Binding a ferritin-like protein from Amygdalobacter

The surface covered on this ferritin-like protein runs across two helices, taking in the loop that leads into one and the tail that leaves the other. It mixes exposed aromatic and methionine side chains with lysines and accessible backbone. The binder is a 64-residue minibinder whose two helices lie over this patch. Every structure here, and every gain, loss or tie in binding, is a computational estimate rather than a measurement.

Target: MDKKLQEMLNVYCANFGLGYIKVCNLHWNVKGKGFITAHKYLESEYENWAEYLDEVAEHLRINGVCPPATLKAYLELATLKEKVSEEVECMDAYQIWYKDMETQCALAKEIRAYADEIGAVDTANMLDDQIADFNKALWMLKMQISD

Starting binder: GMTIEELKKLLVSLQLRIFDAMQIMQKIPTNEENFEGKKAELARLIKEYRKTSNELEAKIEAEQ

Computed backbone of the complex, before any changes:
């Protein structure tokens, strides 16, 4: 696997690992108006991010490399920032998560552009699917924030 | 009217409906016929349900 592509995918993978715990944190700690909606939505998000983590890690393995797979590696590689465990209003949780998804989607697009440049068709195809998912998720969540 | 327990059950049902609508909206294929129309209608429905949910939460709080 191209070394630059591997480095970018390692960051992307670490963001899914760190982000998984972050959305769990939000899911556990939401309070206030619209609680049930937010609680279930954030649960669906950590389920989605666990699946994305597995997909990216397996993609790395299919291409002959071991993914980052320790909490230490995630903290060292990730560009997402941890959040302290504390109560959060549902609207604030949506806004925090929206920014993290934006960050991850932007990274996915950057990797996709590089994968396309070097002819890594399998990586580009995986990222196309994930970018489409992110675009719909960001659009939907923006409507919750904009109310 | 409704009892506090009936209002709370209605609130739970309504917030679950909002979540279900969010899931449906997120899963609409972009190549689906009338994608923009379906998207706009779900957005309108979610906004309407959320307004009702907020009113219901306020009513429950006032009556407790």
């Amino acid at each position: 696997m191209d070394k630059k592509l591997q480095e970018m995918l390692n960051v992307y993978c670490a963001n899914f690992g760190l982000g998984y715990i972050k959305v769990c944190n939000l899911h556990w700690n939401v309070k206030g108006k619209g609680f049930i909606t937010a609680h279930k939505y954030l649960e669906s998000e950590y389920e989605n991010w666990a699946e994305y983590l597995d997909e990216v890690a397996e993609h790395l393995r299919i291409n002959g490399v071991c993914p980052p797979a320790t909490l230490k590696a995630y903290l060292e590689l990730a560009t997402l920032k941890e959040k302290v465990s504390e109560e959060v209003e549902c609207m604030d949780a949506y806004q925090i998560w929206y920014k993290d998804m934006e960050t991850q989607c932007a990274l996915a697009k950057e990797i996709r552009a590089y994968a396309d440049e070097i002819g890594a068709v399998d990586t580009a195809n995986m990222l196309d699917d994930q970018i489409a998912d992110f675009n719909k998720a960001l659009w939907m969540l923006k409507m919750q924030i904009s109310d | 009217g409704m009892t506090i327990e009936e209002l709370k059950k209605l609130l739970v049902s309504l917030q679950l409906r909002i979540f279900d609508a969010m899931q449906i909206m997120q899963k609409i294929p972009t190549n689906e016929e009338n994608f923009e129309g379906k998207k706009a209608e779900l957005a309108r429905l979610i906004k309407e349900y959320r307004k009702t949910s907020n009113e219901l939460e306020a009513k429950i709080e006032a009556e407790q």

Each trial mutates the binder and is compared with the reference, the best design up to that point, beginning with the starting sequence.

1. Judged against the reference, Q15T/L16I/F19K confers greatly diminished predicted binding. In the starting binder's first helix, Q15 hydrogen-bonds to the backbone of target I36, L16 rests on target I36 and K40, and F19 covers target T37, K40, Y41 and S44. The variant has no reliable docked structure, so the damage cannot be traced to one position.

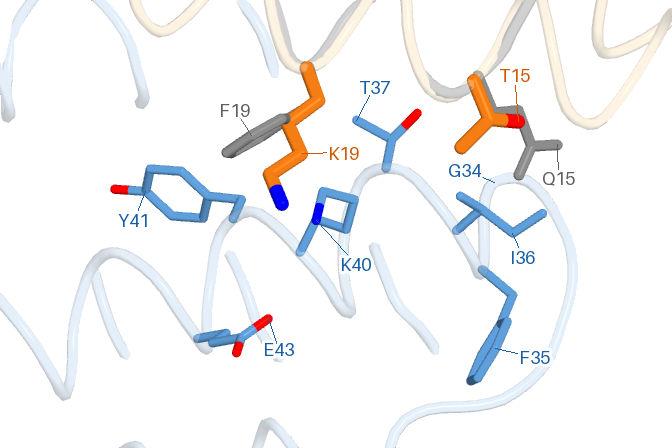
Q15T/F19K, overlaid on the reference pose, near target I36, T37, K40 and Y41, with old side chains gray, new ones orange and target residues blue. Each close-up shows one of several predicted models, with close polar atoms joined by dashes; the text goes by what most predictions agree on, which may be fewer bonds.

2. With L16M/I18T/R50K, predicted affinity holds. Methionine still touches target I36 and K40, and threonine still touches target T37. In the second helix, lysine gives up arginine's salt bridge to target D147 but hydrogen-bonds to the backbone of target M143, Q144 and S146, which may compensate. The reference stays.

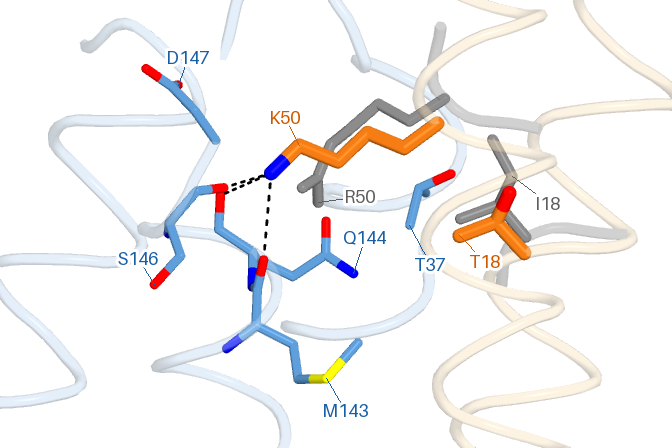
R50K/I18T beside target T37, M143, Q144, S146 and D147.

3. The Q23M/Y49F/E57D variant's affinity is estimated to be higher than the reference's. M23 settles on target S44, which glutamine only grazed, and F49 meets target G34, where tyrosine had no lasting contact. D57 trades a backbone hydrogen bond to target G34 for a salt bridge with target K33. Any of these could contribute, and all are carried into the new reference.

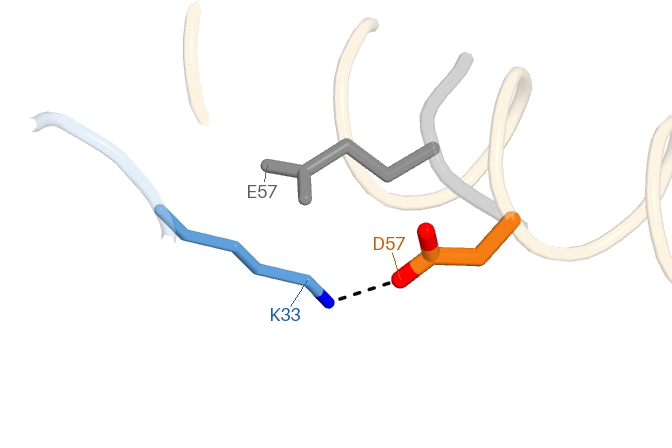
E57D beside target K33.

4. Q15K/I46L/F49H is predicted to loosen the binder's hold greatly. In the reference, Q15 bonds to the backbone of target F35 and I36, I46 lies against target M143 and Q144, and F49 covers target G34. No dependable complex emerges. Backbone amides at the start of a helix want hydrogen-bond acceptors, so lysine may be a poor substitute for glutamine here.

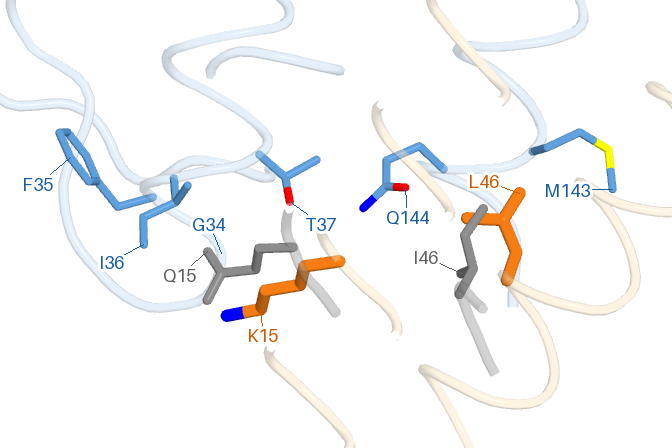
Q15K/I46L near target F35, I36, M143 and Q144.

5. Against the reference, K38H/K39Q/A43V confers improved binding in the model. Binder position 38 stays off the target, and Q39 touches target W139 as lysine did. Valine reaches target W139 and M143, whereas alanine only brushed M143, and binder L42 shifts onto W139. Fuller cover of this hydrophobic patch is a plausible explanation, though valine is not tested alone. This variant becomes the reference.

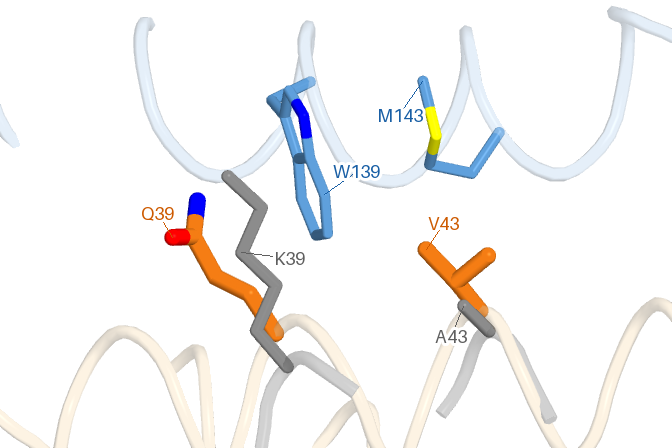
K39Q/A43V beside target W139 and M143.

6. As a result of M25W/F35W/Q39W, computed affinity decreases. W25 keeps methionine's contacts, the binder's W35 moves from target K136 to W139, and W39 spreads over target W139, M140 and M143. However, binder L42 loses target W139, and binder Q26 loses its hydrogen bond to target N48. The large rings may be crowding their neighbours out.

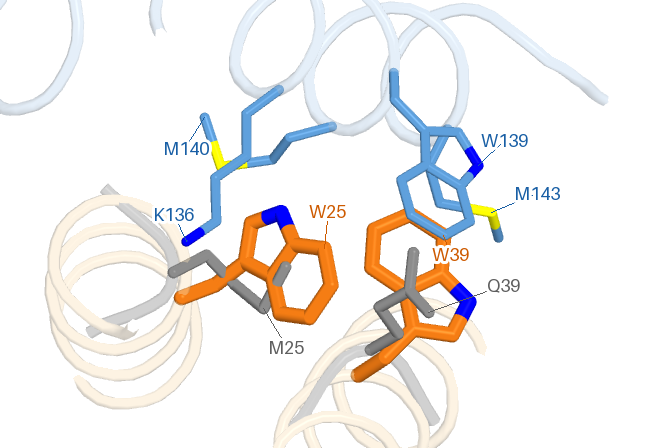
M25W/Q39W beside target K136, W139, M140 and M143.

7. The estimated affinity of M22L/V43A/I46M is lower than the reference's. Residue 22 exchanges target Y41 for Q144, alanine withdraws from target W139 and M143, and residue 46 lets go of target M143. Binder L42 also loses target W139 and M140. Thinner packing over the hydrophobic patch probably accounts for the loss.

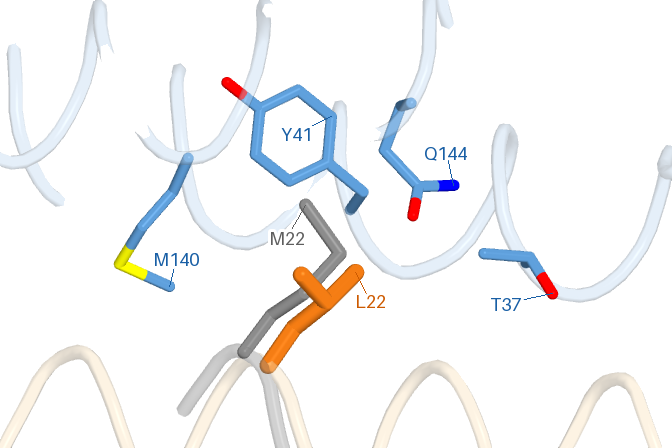
M22L beside target Y41, M140 and Q144.

8. For Q15W/I46W/S53D, the predicted hold on the target is far looser. Tryptophans replace the glutamine bonded to the target backbone and the isoleucine on target M143 and Q144, while S53 had only skimmed target K33. The model cannot place this binder with confidence; excess bulk at either tryptophan site is a possible cause.

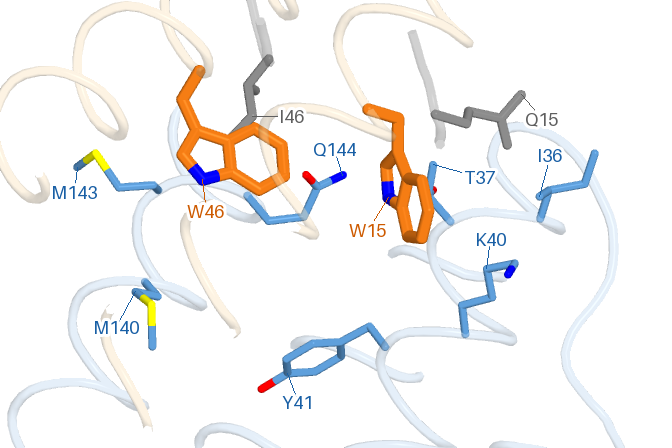
Q15W/I46W near target I36, T37, M143 and Q144.

9. Relative to the reference, Q15D/M25L/D57E confers diminished predicted binding. Aspartate keeps the backbone hydrogen bonds to target F35 and I36 and adds bonds to target T37, while E57 preserves the salt bridge to target K33. But L25 loses target W139, and binder V12 and L16 slip off target I36 and K40, respectively. The lost packing may outweigh the added polar contacts.

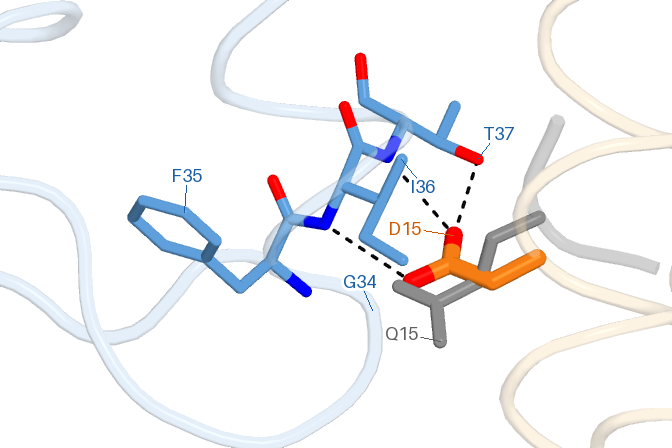
Q15D beside target G34, F35, I36 and T37.

10. Following L16Y/F19H/I46V, modelled affinity falls sharply. Tyrosine retains leucine's partners, target I36 and K40. Histidine at 19 keeps target K40 but loses Y41, and the shorter valine hardly reaches target M143 and Q144. Weakening hydrophobic contact with both target helices at once is the likely problem.

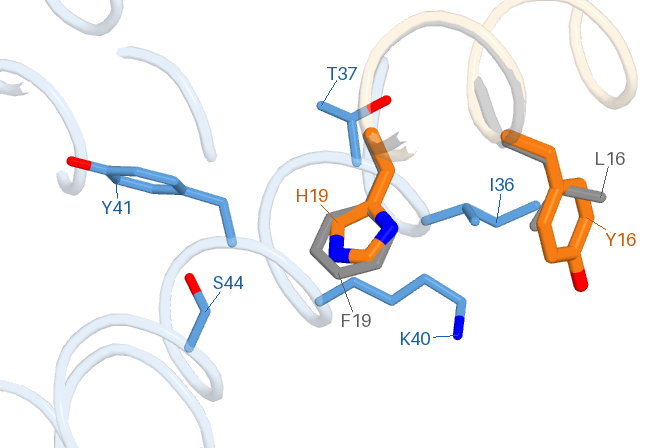
F19H/L16Y beside target I36, K40 and Y41.

11. Q15L/M25L/Q39V has an estimated affinity far below the reference's. Leucine at 15 cannot make glutamine's side-chain hydrogen bonds, and the other mutations alter residues resting on target W139. No credible pose is found. Since the binder still docked with M25L in trial 9, suspicion falls more on Q15L, although Q39V is not cleared.

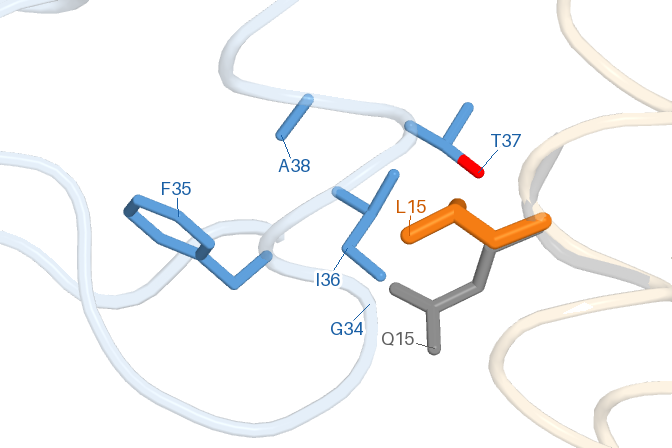
Q15L, overlaid on the reference pose, near target G34, F35, I36 and T37.

12. The computed effect of I18Y/F19L/L42W is a much looser hold. Y18 gains a hydrogen bond to target Q144, and W42 extends to target M143. Yet L19 loses target Y41, binder L16 leaves target I36 and K40, and binder M22 leaves target M140. The added bulk may unseat the first helix, and leucine, like histidine, fails to replace phenylalanine against the tyrosine.

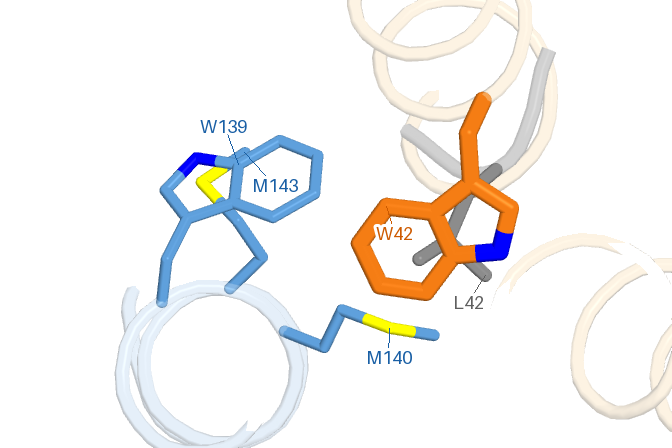
L42W beside target W139, M140 and M143.

13. Judged against the reference, I28W/L42M/S53I weakens predicted binding. In the binder's loop, residue 28 keeps its backbone hydrogen bond to target K136. M42 adds target M143 to leucine's contacts, and I53 now leans on target K33. No contact is lost, so the contacts leave this decline unexplained.

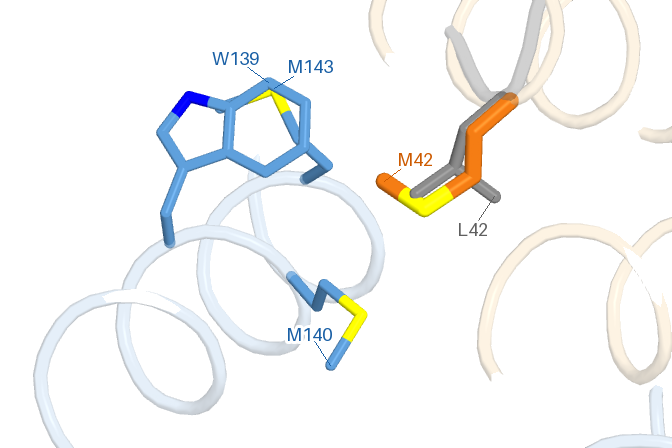
L42M beside target W139, M140 and M143.

14. With V12I/M22L/M25L, expected affinity decreases. I12 stays on target I36, and L22 on target Y41 and M140. As in trial 9, L25 no longer reaches target W139; binder V43 loses that ring too, and binder L42 loses target M140. Methionine's long, flexible chain may fit this patch better than branched leucine.

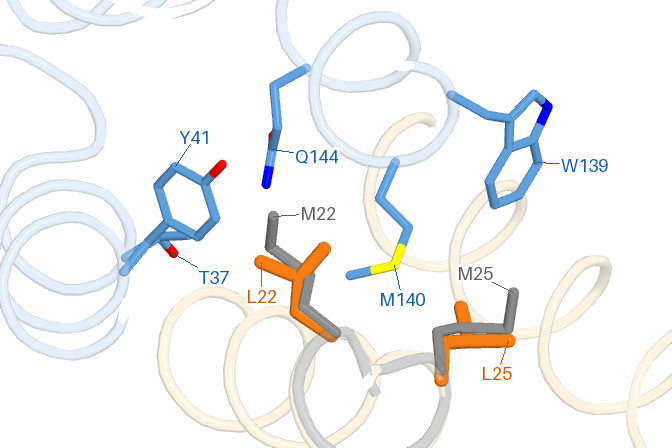
M22L/M25L beside target Y41, W139 and M140.

15. The L16E/A21V/N31D variant's affinity is estimated to be close to the reference's. Binder positions 21 and 31 have no persistent target contact before or after. Glutamate at 16 largely gives up packing on target I36 and K40 and forms no salt bridge, suggesting that leucine's contacts here are dispensable. The reference is unchanged.

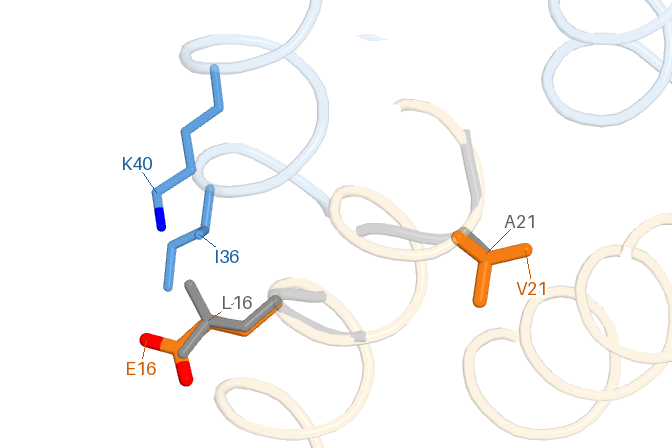
L16E/A21V near target I36 and K40.

16. I18L/M22T/R50K leaves the modelled hold far looser. L18 remains on target T37, but the short T22 keeps only target Y41 and loses M140. K50 drops the backbone hydrogen bonds to target M143, Q144 and S146. Lysine made those bonds in trial 2, so its behaviour seems to depend on context, perhaps on the packing around residue 22.

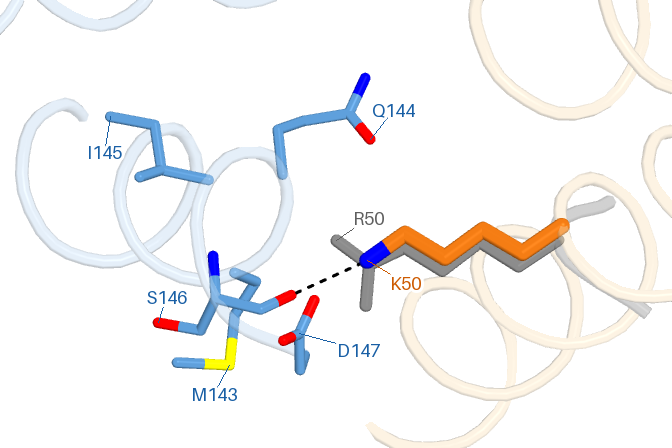
R50K beside target M143, Q144, S146 and D147.

17. Compared with the reference, M23Y/Q26T/R50G confers much weaker predicted binding. Tyrosine loses target S44, and threonine keeps the backbone bond to target K136 but loses glutamine's bond to target N48. Glycine has no side chain to offer the carbonyls at the end of the target helix, and may also destabilise the binder's own helix.

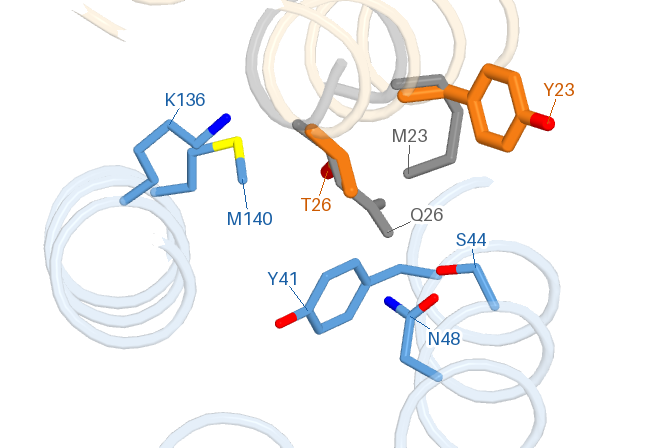
Q26T/M23Y beside target S44, N48 and K136.

18. After Q15L/Q26R/I28Y, computed affinity drops steeply. Leucine again removes the hydrogen-bonding side chain at 15, while arginine replaces the partner of target N48, close to the positive target K136. Residue 28 had bonded to that lysine through its backbone. No pose is trustworthy, echoing the earlier Q15L variant without isolating the cause.

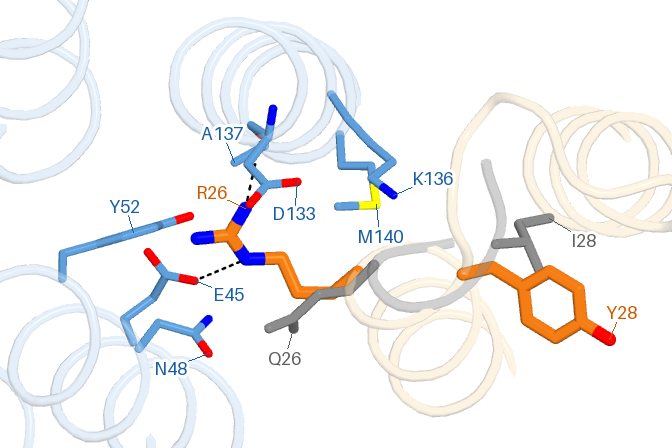
Q26R/I28Y near target N48, D133 and K136.

19. The affinity of Q15Y/F35Y/L42F is estimated to be far lower than the reference's. Binder F35 had rested on target K136, and binder L42 on target W139 and M140. The variant yields no convincing complex, like every replacement of Q15 except aspartate. That pattern suggests a need for a compact hydrogen-bond acceptor with enough reach, though other mutations always came along.

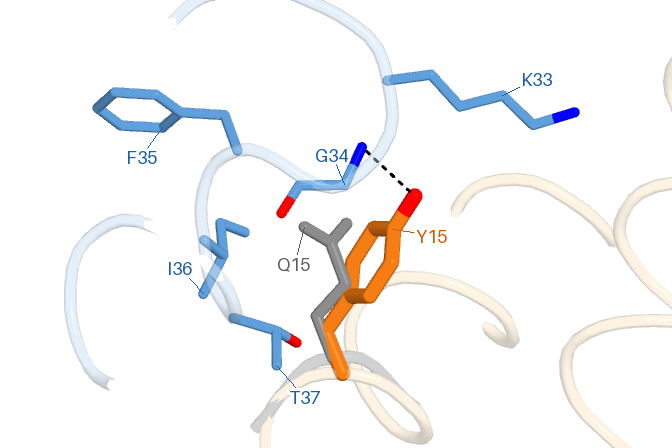
Q15Y near target G34, F35, I36 and T37.

The best design is the one from trial 5, carrying Q23M/K38H/K39Q/A43V/Y49F/E57D. It is predicted to bind far better than the starting sequence, with a confidently modelled interface.

Final binder: GMTIEELKKLLVSLQLRIFDAMMIMQKIPTNEENFEGHQAELVRLIKEFRKTSNELDAKIEAEQ

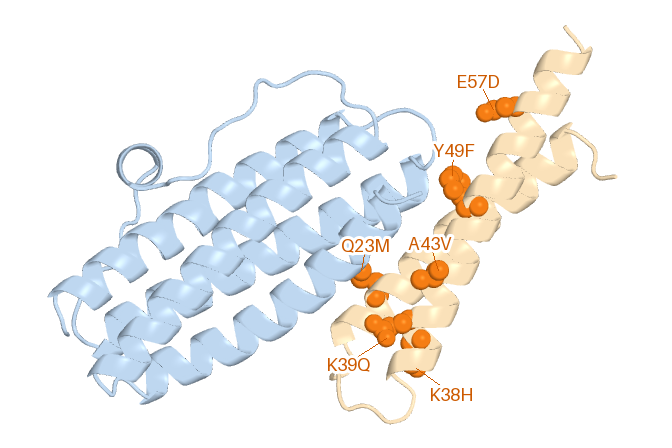
The final complex, with the target pale blue, the binder pale orange and side chains that differ from the start as orange spheres.

The predictions favor a binder that hydrogen-bonds to exposed backbone at both ends of the site and packs closely between them. At one end, binder position 15 is best as glutamine, facing the backbone of target F35 and I36. At the other, R50 engages the backbone of target M143, Q144 and S146, with lysine a less dependable alternative. In between, the favored residues are F19 against target K40 and Y41, M22 bridging target Y41 and M140, and M25, L42, V43 and I46 over the patch formed by target W139, M140 and M143. Binder M23 on target S44, Q26 bonded to target N48, F49 on target G34 and an acid at 57 for target K33 complete the rim, while binder position 16 tolerates some variety.

Because mutations came in groups, these preferences are inferences. The predictions argue against hydrophobic, aromatic or basic residues at binder position 15, against replacing F19, and against either shrinking the central hydrophobic side chains or loading the interface with tryptophans. Extra contacts from a larger residue often come at the expense of those its neighbours already make.